Editing a minibinder against a clostridial N-acetyltransferase

We start with an 83-residue minibinder that lays its fifth strand alongside a strand near the C-terminus of its target, an N-acetyltransferase from Clostridia, and rests its helix on the neighbouring surface. Every structure and every change in binding here is predicted, not measured.

The target sequence: MHFENTPCIETERLRLRRFTEDDLGAAFRIFSDLTVNTYLPWYPAKDSEQTRAILEERFFQVYRQPRGYSYAICLKTDDIPIGYIHASTEEHHDFGYGLLPAFWHRGIVTEAGKALIEQLKQDDFRFITATHDVNNPRSGKVMRRLGMRYRYSYKEQWQPKNFPVTFRMYQLNFDGRDQNVYRKYWDLSAVRFIEDFDKTE

The starting design: GAIIEPGQRGDHPAFNVRLPSGLRTQFVLLLEKPGEVTFIIYFIDDPKRRISMGLGAPEEPTDADIRANAELAADVVEKVDAN

Predicted structure:
């Protein structure tokens, strides 16, 4: 089976495409924004040099691999990145996203996420996982809207910021085997727990 | 910080824990696995809610080790309750 690296995906409002060097200005706005980066393990970019380093490490390196799913989220109207969304081909299949605050509360991450999930199903992923800092419950709400189910919580020491973070882990299985749970974060954590969420909200 | 006092639930030792937020909880101690302290955490004022938490520990934890894990658990519960 042939898998294109980061194939372009269009939705009603969005174009999901690779970042390019021409996106440096938009990428700087995304990766330097303090609100976007509050709950992420890396420091916000301070300048174009740090932004290029992020683009190289998180996106361009991925495009050089046989498979990859690392997207700029762009509005169709101007084709300018306003965020990012990705799924890892590593064992955990980590699914992550970020969006400039000006574009929140419009269903954009949910729209992008649903489109990427359909691509991952076509490309034979069996599941995806996603984690969020408990202090950022908004991200968990997006995960639930995408059909992901809460599995467990755990504490981890994040680098490079080097501080403890408590995570909620969500998973979506595409093969109907809902008992299959990615356990590596649980197994490696010294503090791990299962919360009882109110199912009505 | 949290106020942590010895307690009991049925035949199980526990801690009665008042979180800085004012929440009243009980951490029921289970030592089911070597190297891990497990707390089943009950919320006195919200009995539908509980948390099952495992914390790394020496294979034969001392009372001080268990107390330290209760303090760590209280910090975690306070954080997740706020969110």

Along the binder's strand, R50, S52, G54 and G56 form backbone hydrogen bonds with target D196, I194, R192 and A190, respectively. Between them, binder I51, M53 and L55 cover a hydrophobic patch made by target V191 and F193, joined by L72 and V76 from the helix. Further along, binder K79, V80 and N83 gather around target V134. Binder E36 forms a salt bridge with target R192, which also has the binder's positively charged K33 nearby. Each trial is compared with the best design so far, the incumbent.

Trial 1 is V80W/N83T, and predicted affinity falls sharply. In the incumbent, binder V80 nestles among target V134, F193 and E195, while N83 hydrogen-bonds to target N135. The variant cannot be placed reliably on the target. Tryptophan may be too large for the valine's space, though the two edits cannot be separated.

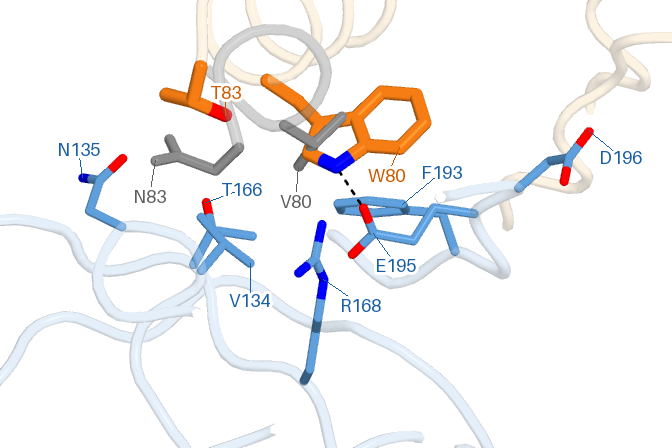
V80W/N83T, with old side chains in gray, new ones in orange, and target residues including V134, N135, F193 and E195 in blue. In every panel, a dashed line is a polar contact in that particular model; the text goes by what most predictions agree on, which may be fewer bonds.

With R50N/V80Y, trial 2 is far less likely to bind, by the model. Binder R50 normally pairs with the backbone of target D196, but again no dependable complex emerges. Both trials put a large aromatic ring at position 80, which suggests crowding without proving it.

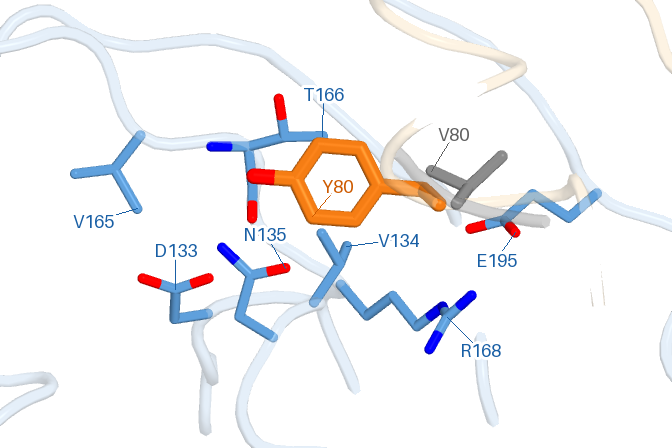
V80Y laid onto the earlier design's pose, near target V134, N135, R168 and E195.

Trial 3, I40T, is predicted to be neutral. The position lies in the binder's fourth strand, where neither side chain keeps a steady contact with the target. Binder N83 stops packing against target N135 at no evident cost, and the starting design remains the incumbent.

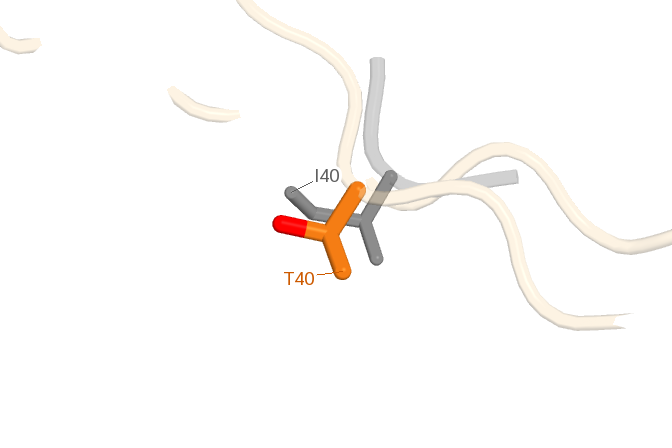
I40T, with no target residue close enough to be drawn.

In trial 4 the edit is G56D, and predicted binding is greatly improved. The aspartate keeps the backbone bond to target A190, packs against that residue and forms a salt bridge with target R192. Binder K33 also no longer sits close to that arginine. Charge is a tempting explanation, but replacing glycine also adds contact surface and restrains a flexible backbone. G56D is carried forward.

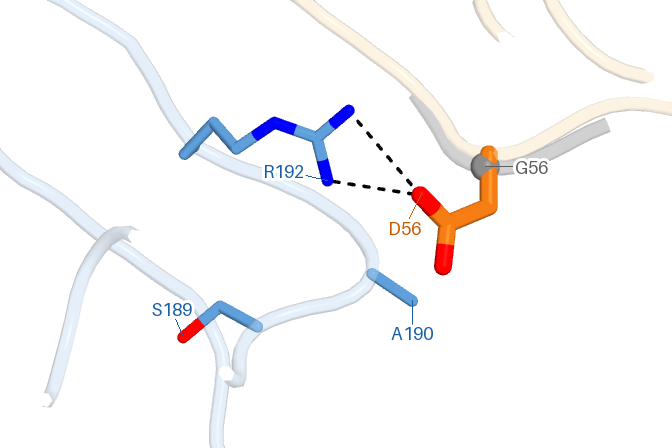
G56D beside target S189, A190 and R192.

Trial 5 makes L72E/K79L in the helix, and predicted affinity rises. Binder E72 preserves the leucine's contact with target V191 and adds a salt bridge to target K155. Binder L79 settles against target V134, which the incumbent's lysine only grazes. Either the charge pair or the hydrophobic contact could be responsible, and both edits join the incumbent.

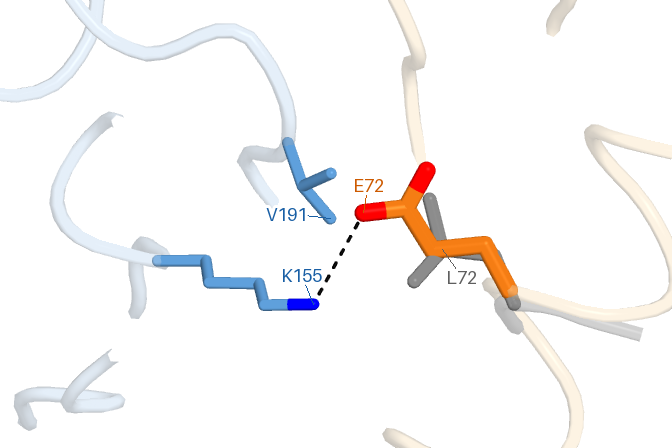
L72E with target K155 and V191.

L55R, in trial 6, is predicted to be strongly deleterious. The binder's leucine lies against target V191, and with arginine there the model finds no convincing arrangement of the two proteins. The likely cost is pushing a charged group into a hydrophobic contact.

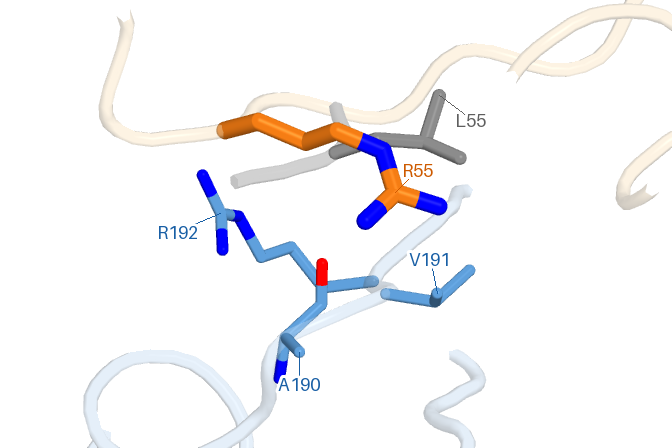
L55R laid onto the earlier design's pose, beside target A190, V191 and R192.

Trial 7 takes R50N alone, and predicted binding is reduced. The backbone bond to target D196 disappears, leaving only glancing contact with that end of the target strand. How can a side chain remove a backbone bond? Asparagine is a relatively poor strand former, so the pairing may fray.

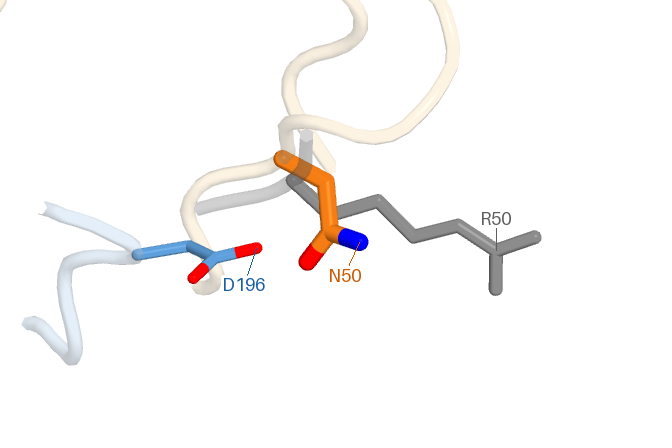
R50N next to target D196.

For trial 8, M53W, predicted affinity falls steeply. This residue sits midway along the binder's strand, and both side chains touch target V191 and F193, so the contacts alone do not explain the loss. Perhaps flexible methionine fits a space that a bulky, rigid ring cannot.

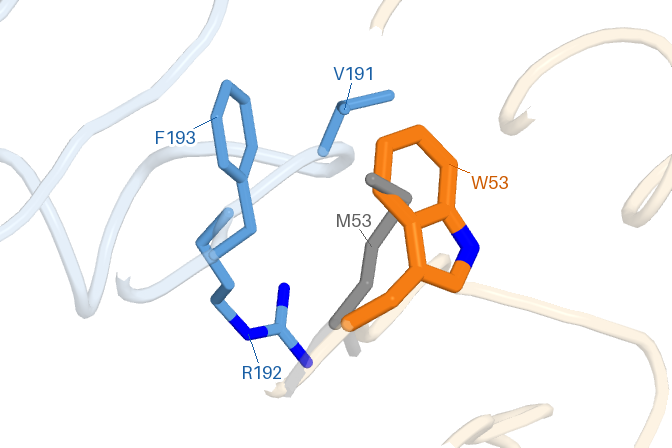
M53W against target V191, R192 and F193.

Trial 9 brings G54V, which is predicted to be beneficial. The backbone bond to target R192 survives, and the new side chain rests against target W186 and R192. Valine also favors strand geometry, so it may steady the pairing while adding surface. The incumbent now carries G54V/G56D/L72E/K79L.

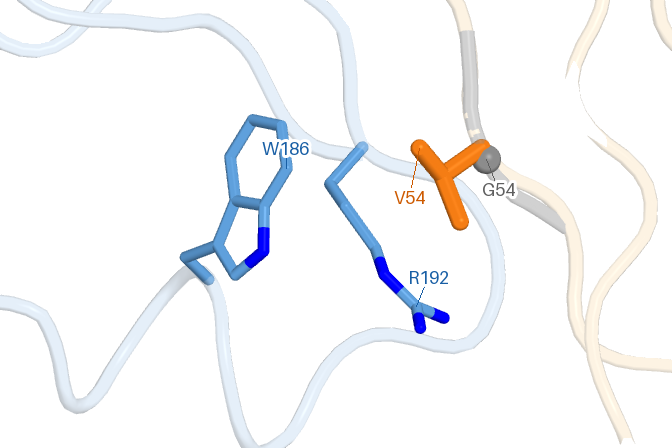
G54V with target W186 and R192.

In trial 10, R50Y/L79S makes the design less likely to bind, by the model. Binder Y50 keeps the backbone bond to target D196 and adds packing there, whereas S79 scarcely reaches target V134. Binder N83 trades a hydrogen bond with target R168 for one to the backbone of V134. Losing the leucine's packing is a plausible cause, but the tyrosine may contribute.

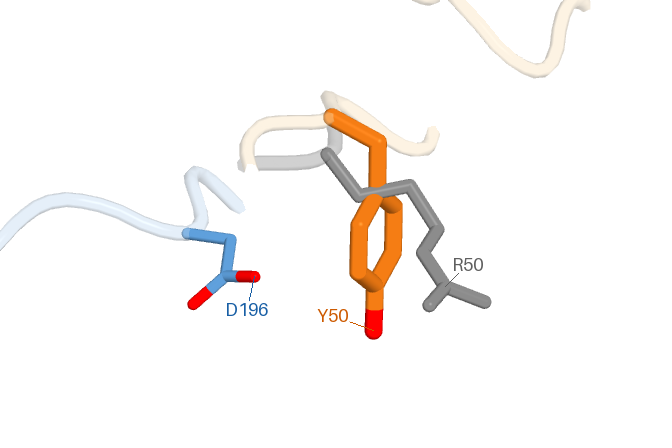
R50Y next to target D196.

Trial 11 is I51V/M53A, and predicted binding is reduced. Binder V51 still meets target F193, as isoleucine does, but A53 gives up the methionine's packing against target V191 and F193. That points toward an underfilled space at position 53, although neither edit is tested alone.

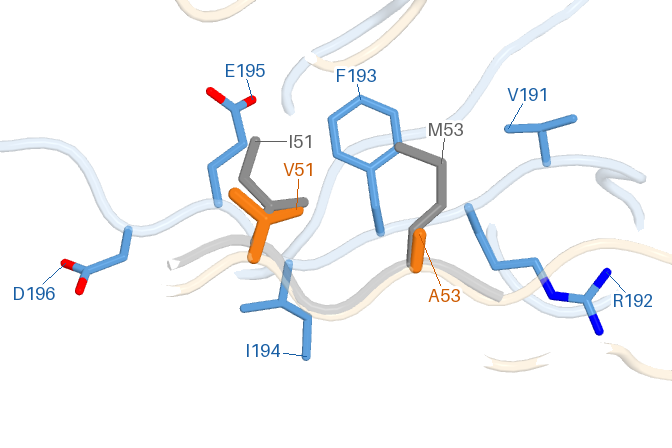
I51V/M53A along target residues V191 through D196.

With L79Y in trial 12, predicted affinity falls. Tyrosine keeps the contact with target V134, extends to T166 and hydrogen-bonds to N135, while binder N83 loses its backbone hydrogen bond to target R168. The larger ring may disturb the end of the binder's helix, and its added contacts evidently do not compensate.

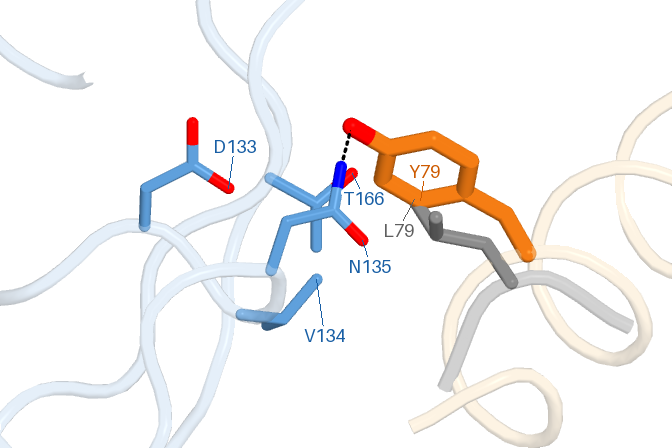
L79Y among target D133, V134, N135 and T166.

Trial 13, D56N, leaves predicted binding essentially unchanged. Asparagine retains the backbone bond and packing with target A190, and a hydrogen bond to target R192 replaces the salt bridge. The negative charge therefore looks dispensable. The incumbent keeps D56.

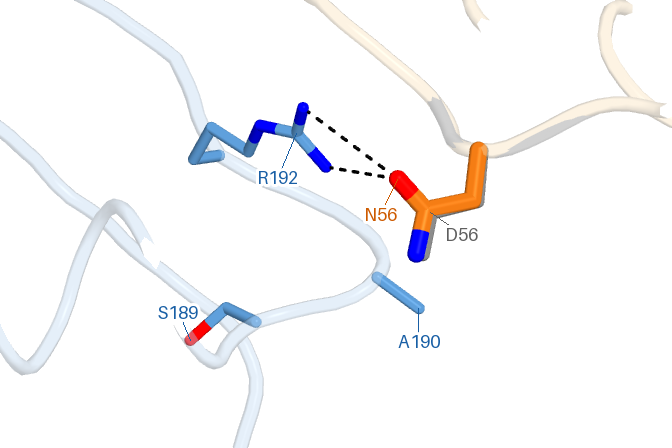
D56N beside target S189, A190 and R192.

D56Q follows in trial 14 and is also predicted to be neutral. Glutamine holds the same contacts with target A190 but makes no bond to R192, and binder V54 loses touch with target W186. Since aspartate, asparagine and glutamine fare alike, their advantage over glycine probably comes from packing against A190 or from a less flexible backbone.

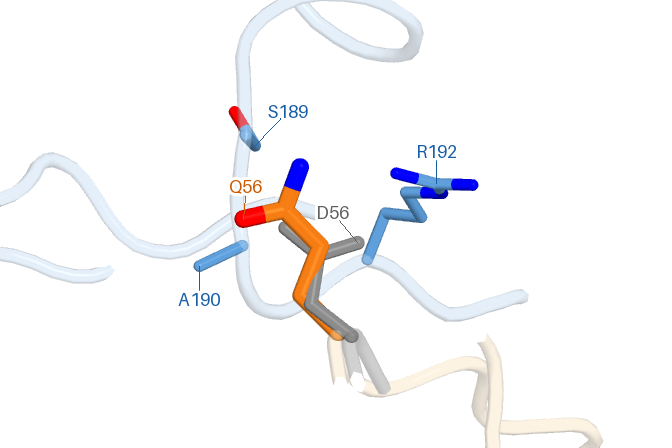
D56Q beside target S189, A190 and R192.

Trial 15 reverses a charge with E36K, and predicted affinity holds about level. On the binder's fourth strand, the salt bridge to target R192 gives way to neighbouring positive charges. Binder V54 gains a backbone hydrogen bond to R192 and loses its contact with target W186. These shifts may offset each other, or the salt bridge may simply be worth little. E36 stays.

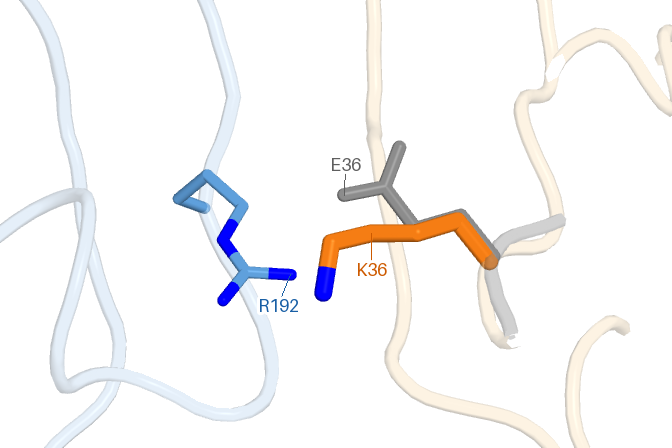
E36K near target R192.

In trial 16, K48G makes no appreciable difference to predicted binding. This binder loop position only brushes target D196 with either residue, so there is presumably little to lose. The edit is not kept.

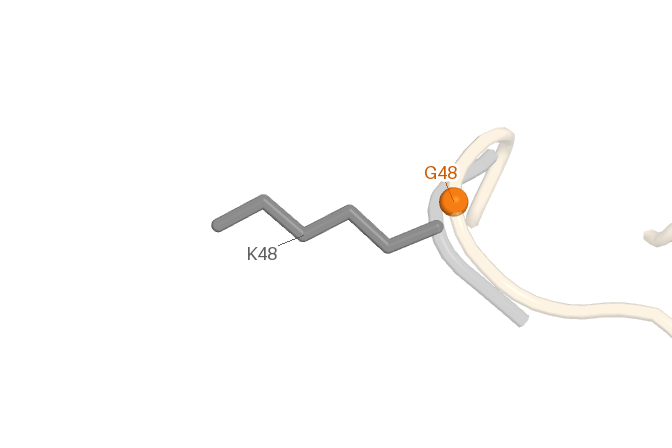
K48G, with no target residue close enough to be drawn.

Trial 17, N83E, is predicted to be deleterious. The binder's terminal asparagine lies against target V134, hydrogen-bonds to N135 and uses its backbone to bond with R168. Glutamate loses these interactions and merely skims target V134 and P137. A short, neutral amide seems to suit this site better than a longer, charged side chain.

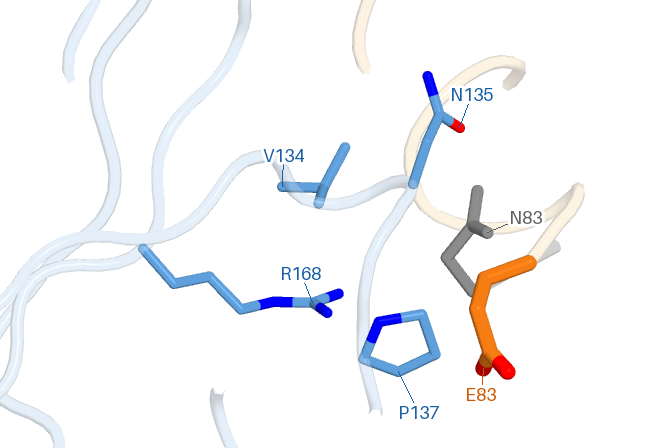
N83E among target V134, N135, P137 and R168.

The best design overall is thus the incumbent from trial 9, G54V/G56D/L72E/K79L. Its interface is modelled with confidence, and its predicted binding is greatly improved over the start.

Its sequence: GAIIEPGQRGDHPAFNVRLPSGLRTQFVLLLEKPGEVTFIIYFIDDPKRRISMVLDAPEEPTDADIRANAEEAADVVELVDAN

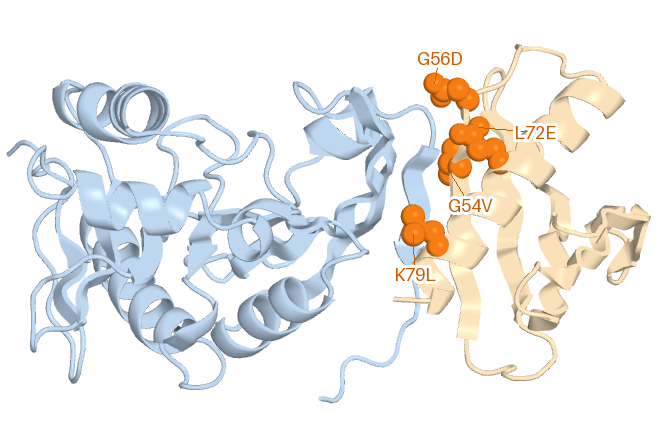
The whole final complex, with the target in pale blue, the binder in pale orange and side chains that differ from the start as orange spheres.

So what does this target want from a binder? The predictions favor a strand paired with the target backbone from A190 to D196, through binder positions 50, 52, 54 and 56. They prefer arginine to asparagine at 50, and side chains to glycine further along: valine at 54, and aspartate, asparagine or glutamine at 56. Salt bridges to target R192 appear optional, at least one at a time.

Over target V191 and F193, they favor medium-sized hydrophobic side chains, as in binder I51, M53, L55 and V76. On the helix, glutamate at 72, near target K155, and leucine at 79, against target V134, are favored as a pair, with a compact valine at 80 and asparagine at 83 just beyond. The clearest things to avoid are arginine at 55, tryptophan at 53, tyrosine at 79 and glutamate at 83. Paired edits also argue, less directly, against large aromatics at 80 and very small side chains at 53 or 79.